Target, a putative HAD superfamily hydrolase from Allobranchiibius: MNQPHEDPSSTASAKAVLFDYGGVITTPIRGSIASWTSEADIDPQSFSRVLKRWLGRDASPDSPIHRLERGELSASEFNTLLTRELRSPSGDPVPPGDYLRGMFKASKVDEGTVALVRDLRAAGVRTGLLSNSWGFSYDRTLLDELFDPVVISGEVGMRKPEKRIFDLAVERLGLAPGDVVFVDDAEPNLVGARAAGLRTVLHKDAATTRAAFEKLLQHAPTSASL

Starting design, an 85-residue minibinder: MSEEVKLKYGLAEKLYKIMEKKYTRKIKRSKSPSRIELLKDIRQEFRIQIQEIREAVKEGDEVKFMDYFDDFMHLVELSLQNSAD

Backbone model:
Amino acid sequence: MNQPHEDPSSTASAKAVLFDYGGVITTPIRGSIASWTSEADIDPQSFSRVLKRWLGRDASPDSPIHRLERGELSASEFNTLLTRELRSPSGDPVPPGDYLRGMFKASKVDEGTVALVRDLRAAGVRTGLLSNSWGFSYDRTLLDELFDPVVISGEVGMRKPEKRIFDLAVERLGLAPGDVVFVDDAEPNLVGARAAGLRTVLHKDAATTRAAFEKLLQHAPTSASL
Amino acid sequence: MSEEVKLKYGLAEKLYKIMEKKYTRKIKRSKSPSRIELLKDIRQEFRIQIQEIREAVKEGDEVKFMDYFDDFMHLVELSLQNSAD
């Protein structure tokens, strides 16, 4: 390696932070699968197999979930594909229905993470959103209040961890990639962000992520404390 | 491999044996062809995922191991919740 290595978790000189949505601003979808599938009379393991096949470590870039995230399938087209893969507990195919929309109703805003975003903004740090979307409605008023830019995969035809979506987000910030920290709960997305020159924080919970930004919150931006 | 990965791997192998036996018994007891096909698909998924875990261990890739282990444990969790006969 011919480059100096910086600590990928360092945030001391960051001018902006990009946040993931699912599992960071909101609770993880995996936590609602059991309850949602029970309410919908779906075998939860048939759904888990679909997620692994279409979104897991070894999923093809052409998988239906990746295509949905890039806006190459409509939510309706994706729901048709999803419905074909789902089984009732009896083993029979599930009836026609809107299964995509139902699976996210238990996801909740993480107030700790939202508070962190607000505190970073109050400290003069820019905050942006970078989300792989499955076609949900966002509260655009809230997102536009908290984030500039708001980059949603389905609106731009790209998805994480592709380099180009990170390049676009950094371009919209008007900053160098090294001035930007990316926060996501998925390691593959962090790998993609680092390949695009961003620094990264793995999100486990709001408190540990807040700790990663403590210097920006407590001691003003980097020029004041030296 | 770290002590954490070694402990998790041992757990995964024990749970796999339990799940293999559980679904084999459920398949034998079921009379519904659609139910049998579903149960066979689930058993096959456990076989695939334990093999992914074994390969990650053999490669010494702890990041890949943890991803596969999390997927496997989620499948086990759903099995425990989906235990009605």

The site centres on the target's helix from Pro44 to Lys52, with Asp43 just before it. Around it lie Arg30, Ile33 and Ala34, a loop carrying Arg57 and Asp58, and another loop from Arg87 to Asp92. The binder meets this surface mainly with helices 2 and 3.

None of these binders was made or tested, so every structure and outcome is computed. Each design modifies the incumbent, the best design up to that point.

## Design 1: S34G and L78K

Binder Ser34, in helix 2, rests against target Gly91 and hydrogen-bonds to Asp92. Binder Leu78, in helix 3, covers target Ala34, Pro44 and Gln45. Should the binder carry both substitutions, its predicted affinity falls sharply.

No reliable binding pose emerges. Losing a hydrogen bond and putting a charge on a largely nonpolar patch are both plausible causes.

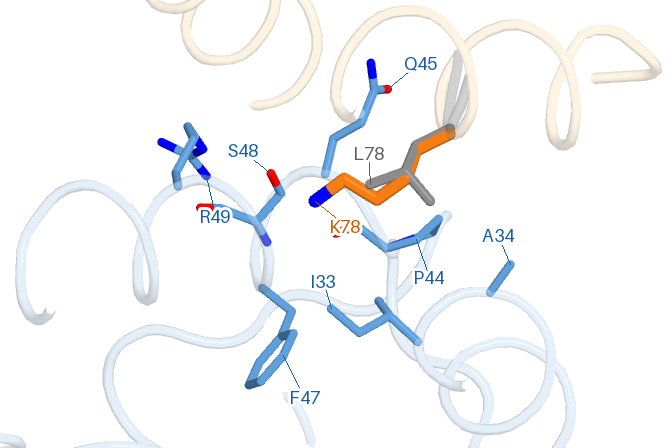
L78K laid onto the earlier design's pose, with the old side chain gray, the new one orange and target residues, including Ala34, Pro44 and Gln45, blue. Dashes in these pictures mark polar contacts in a single prediction; the text counts only contacts that most of the models share.

## Design 2: Y68W and D71Q

In binder helix 3, Tyr68 lies against target Arg57 and hydrogen-bonds to Asp58, while binder Asp71 forms salt bridges with target Arg30 and Lys52. When introduced together, these substitutions severely impair modelled binding.

The variant cannot be placed with confidence. Neutral glutamine cannot keep the salt bridges, although the bulkier tryptophan may share the blame.

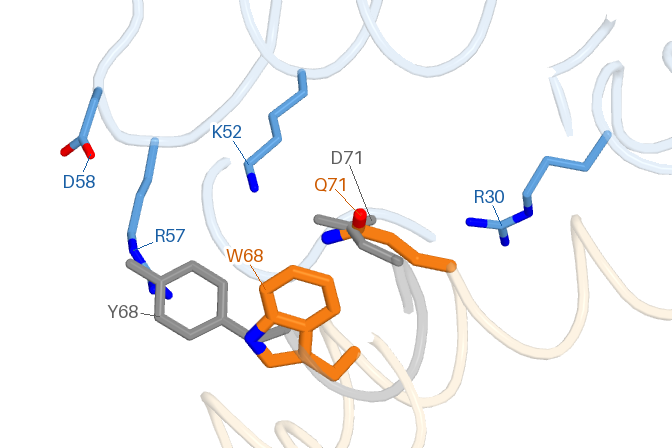
D71Q and Y68W with target Arg30, Lys52, Arg57 and Asp58.

## Design 3: L38A and V63I

Binder Leu38, in helix 2, nestles among target Asp43, Arg87, Pro89 and Gly91. Binder Val63, in helix 3, only grazes target Arg57 and Glu187. Incorporating the pair is expected to reduce affinity greatly.

The pose is again uncertain. Alanine is probably too short to fill leucine's space, but V63I cannot be ruled out.

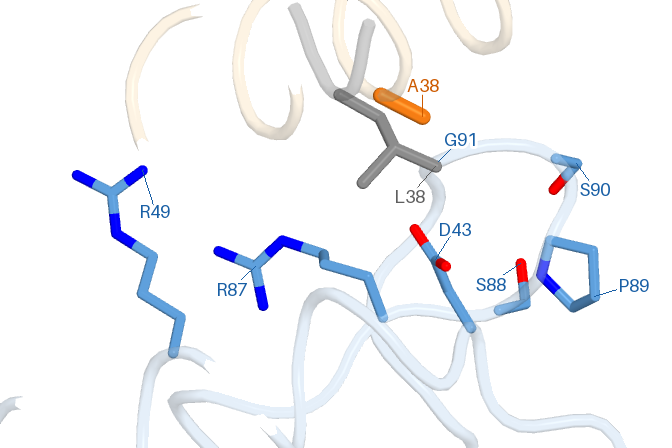
L38A with target Asp43, Arg87, Pro89 and Gly91.

## Design 4: I48E and H74F

Binder Ile48, in helix 2, has no lasting target contact, and His74, in helix 3, leans on target Arg30. In silico, this variant's affinity improves, and it becomes the incumbent.

Binder Phe74 keeps target Arg30 and also reaches Ile33 and Ser48, though binder Leu75 loses a backbone hydrogen bond to target Gln45. The new Glu48 makes no steady contact, so the more hydrophobic ring is the likelier contributor.

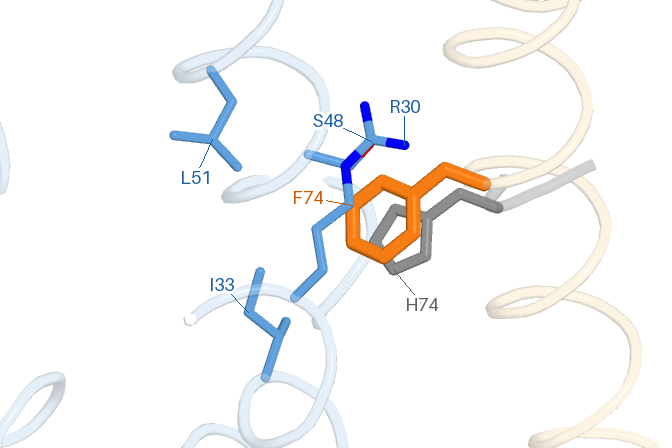
H74F with target Arg30, Ile33, Ser48 and Leu51.

## Design 5: R35T and F74L

Binder Arg35, in helix 2, hydrogen-bonds to the target backbone at Pro89 and Ser90. Binder Phe74 sits against target Arg30, Ile33 and Ser48. The substitutions seem to diminish predicted affinity drastically.

There is no trustworthy pose to inspect. Threonine may fall short of the loop, and leucine may cover less surface than the ring.

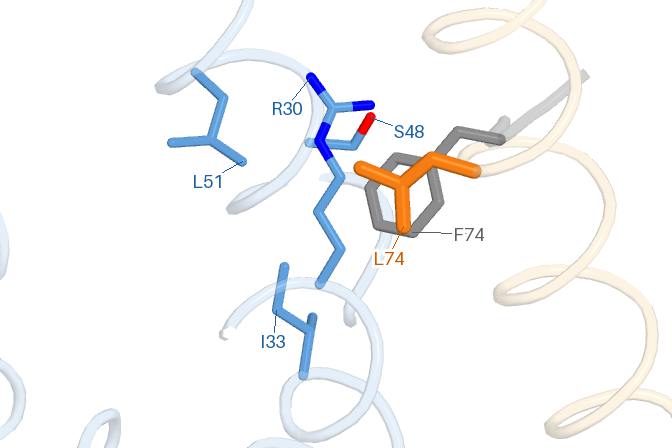
F74L with target Arg30, Ile33, Ser48 and Leu51.

## Design 6: Q49Y and D70Y

Binder Gln49, in helix 2, touches target Lys52, and binder Asp70, in helix 3, has a backbone hydrogen bond with target Arg30. Evaluated computationally, the two tyrosines hurt binding.

Tyr49 still meets Lys52, but Tyr70 hardly reaches Arg30. Salt bridges shift too, with target Lys52 trading binder Glu52 for Glu48. Removing an acid near Arg30 may matter, but the contacts give no single explanation.

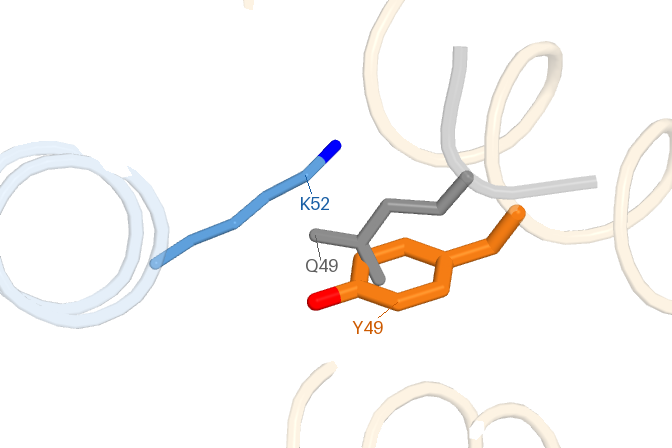
Q49Y with target Lys52.

## Design 7: S32A and S79D

Binder Ser32, in a loop, brushes target Ser90, and binder Ser79, in helix 3, brushes target Gln45. Should the binder carry this pair, its computed affinity drops.

Ala32 has no steady contact and Asp79 remains peripheral. Among other shifts, binder Tyr23 and Tyr68 lose their hydrogen bonds to target Gln45 and Asp58, suggesting an indirect cost.

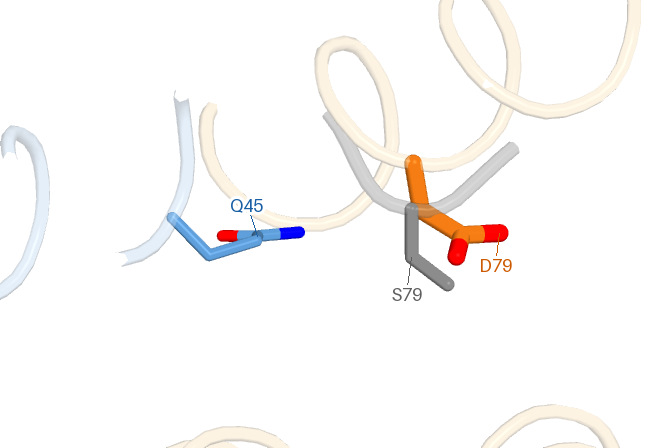
S79D with target Gln45.

## Design 8: Q49R and E62Y

Binder Gln49 rests on target Lys52, while binder Glu62, in helix 3, has no regular partner on the target. When introduced, these substitutions have essentially no effect on predicted binding, so the incumbent stays.

Arg49 keeps Lys52 and hydrogen-bonds to target Ser48, while binder Asp67 loses its packing against target Arg57. The new polar bonds may merely repay the cost of displacing water.

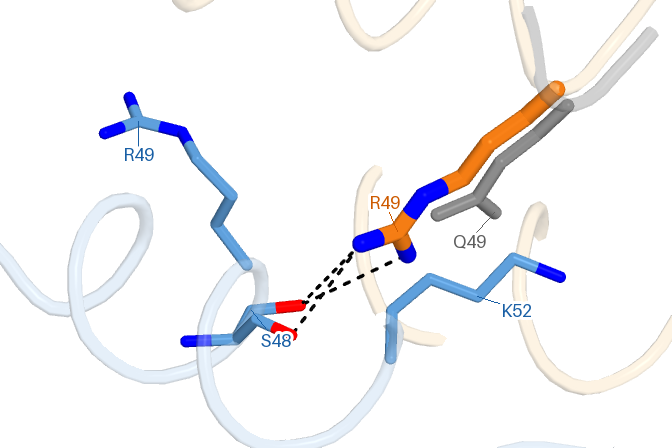
Q49R with target Ser48, Arg49 and Lys52.

## Design 9: D70T and D71F

Both binder aspartates engage target Arg30, and Asp71 also pairs with target Lys52. Incorporating these substitutions is predicted to reduce affinity.

Thr70 loses contact, and Phe71 lies against target Ser48 and Lys52 without the salt bridges. Packing appears a poor exchange for negative charge beside Arg30, consistent with design 2.

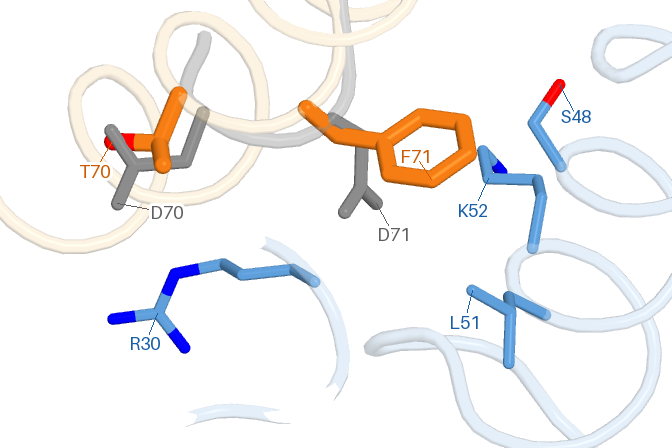
D71F and D70T with target Arg30, Ser48, Leu51 and Lys52.

## Design 10: I42H and Q81K

Binder Ile42, in helix 2, contacts target Gln45, and binder Gln81, in helix 3, skims target Ala34. In silico, affinity improves over the incumbent, and both substitutions are carried forward.

His42 retains Gln45 and adds a hydrogen bond to target Asp43, while Lys81 stays marginal. Histidine probably suits this polar spot better. The gain comes despite binder Asp70 losing its bond to target Arg30 and binder Phe74 losing target Ser48.

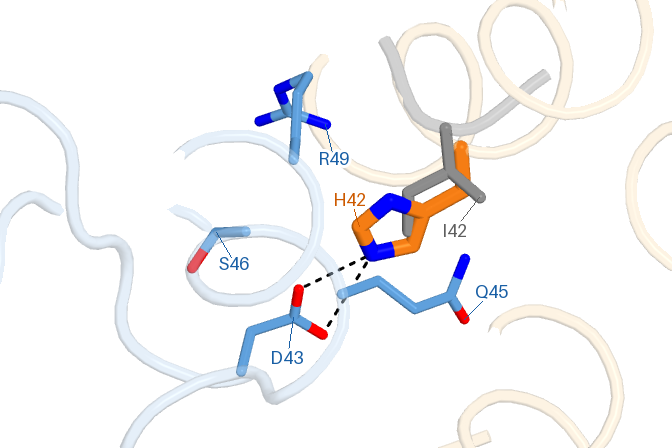
I42H with target Asp43, Gln45, Ser46 and Arg49.

## Design 11: D67E and L75F

In binder helix 3, Asp67 forms a salt bridge with target Arg57, and Leu75 touches target Gln45. The pair seems to enhance modelled affinity, giving a new incumbent.

Glu67 preserves the bridge, and Phe75 spreads across target Ser48, Arg49 and Lys52. Binder Asp71 loses its bridge to Lys52, but the ring's broader packing plausibly outweighs that.

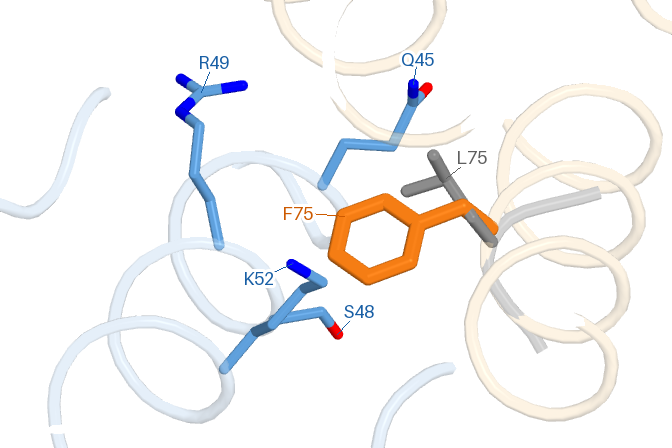
L75F with target Gln45, Ser48, Arg49 and Lys52.

## Design 12: E37D and Y68E

Binder Glu37, in helix 2, makes no consistent contact, whereas Tyr68 engages target Arg57 and Asp58. Evaluated computationally, the substitutions neither help nor hurt binding appreciably, and are not kept.

Asp37 remains uninvolved, and Glu68 forms a salt bridge with Arg57. That may offset losing the tyrosine's contacts and the bridge from binder Glu52 to target Lys52.

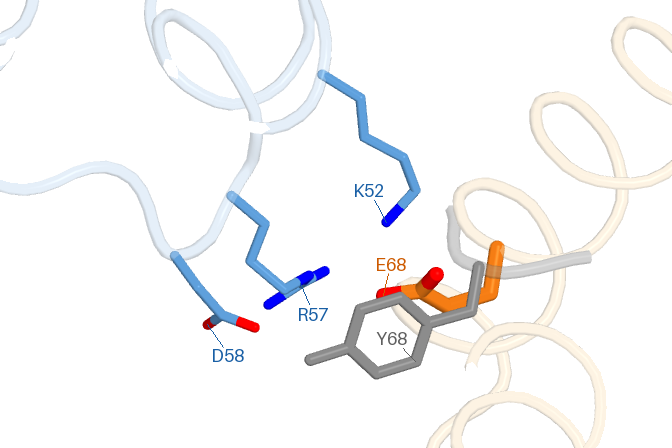
Y68E with target Lys52, Arg57 and Asp58.

## Design 13: L38V and E67K

Binder Leu38 fits between target Asp43 and the Arg87 loop, and binder Glu67 pairs with target Arg57. Should the binder carry both substitutions, its expected affinity falls steeply.

Val38 keeps target Arg87 and Gly91 but misses Asp43 and Pro89. Lys67 gives up the salt bridge and brings positive charge near target Arg30. Poorer packing and repulsion could both contribute.

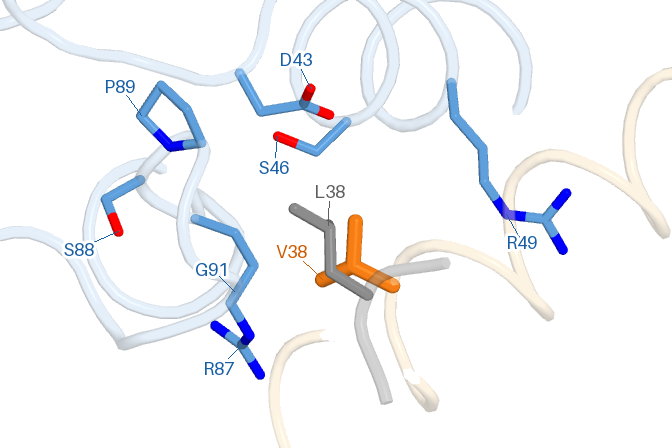
L38V with target Asp43, Arg87, Pro89 and Gly91.

## Design 14: F46L and S79G

Binder Phe46, in helix 2, and Ser79 make only glancing contact with target Gln45. When introduced, the substitutions leave predicted binding about the same, and the incumbent stands.

Leu46 has no steady contact and Gly79 stays at the fringe. Packing lost by binder Phe75 and Leu78 may be balanced by gains at His42, Glu67 and Asp71.

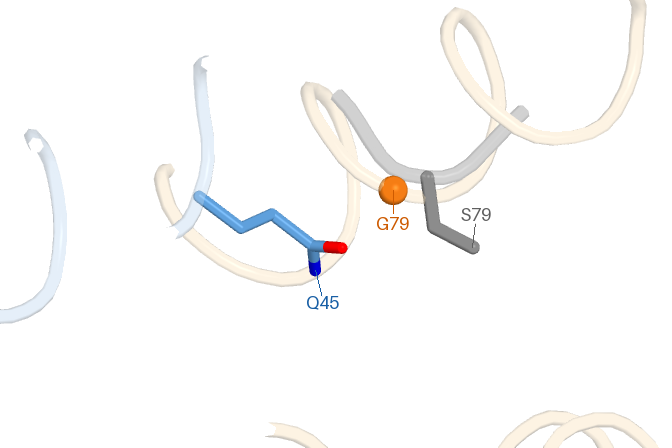
S79G with target Gln45.

## Design 15: E67Y and D85N

Binder Glu67 bridges to target Arg57, and the binder's terminal Asp85 sits near the like-charged target Asp43. Incorporating this pair is not expected to alter affinity much, so it is not adopted.

Tyr67 lies along Arg57 and hydrogen-bonds to its backbone, while Asn85 hydrogen-bonds to Asp43. Together these may compensate for the lost salt bridge.

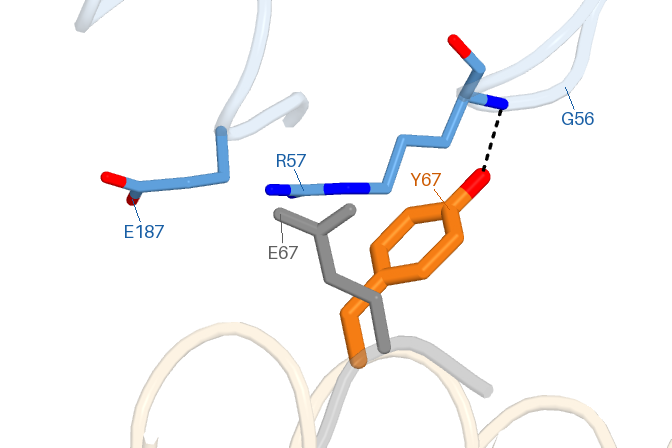
E67Y with target Gly56, Arg57 and Glu187.

## The resulting design and what the target wants

The overall best is design 11, carrying I42H, I48E, D67E, H74F, L75F and Q81K. It is predicted to bind far better than the start, with a confidently modelled interface.

Its sequence: MSEEVKLKYGLAEKLYKIMEKKYTRKIKRSKSPSRIELLKDHRQEFREQIQEIREAVKEGDEVKFMEYFDDFMFFVELSLKNSAD

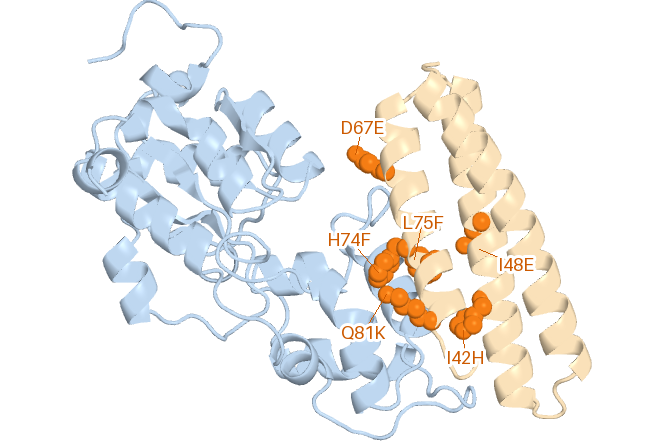
The final complex, with the target pale blue, the binder pale orange and side chains that differ from the start as orange spheres.

Because substitutions come in pairs, preferences at single positions are inferences. On binder helix 3, the predictions favor a hydrophobic face: Phe74 against target Arg30 and Ile33, Phe75 across target Ser48, Arg49 and Lys52, and Leu78 over target Pro44 and Gln45. Beside it they favor an acid at binder position 71 for target Arg30. Binder positions 67 and 68 can meet target Arg57 with either an acid or tyrosine.

On binder helix 2, they favor Ser34 and Arg35 hydrogen-bonding to the target's Pro89 to Asp92 stretch, a full-sized leucine at 38, and histidine at 42 for target Asp43.

The binder changes to avoid are those that accompany predicted losses, chiefly shrinking 34, 35, 38 or 74, placing lysine at 67 or 78, and removing the acids at 70 and 71.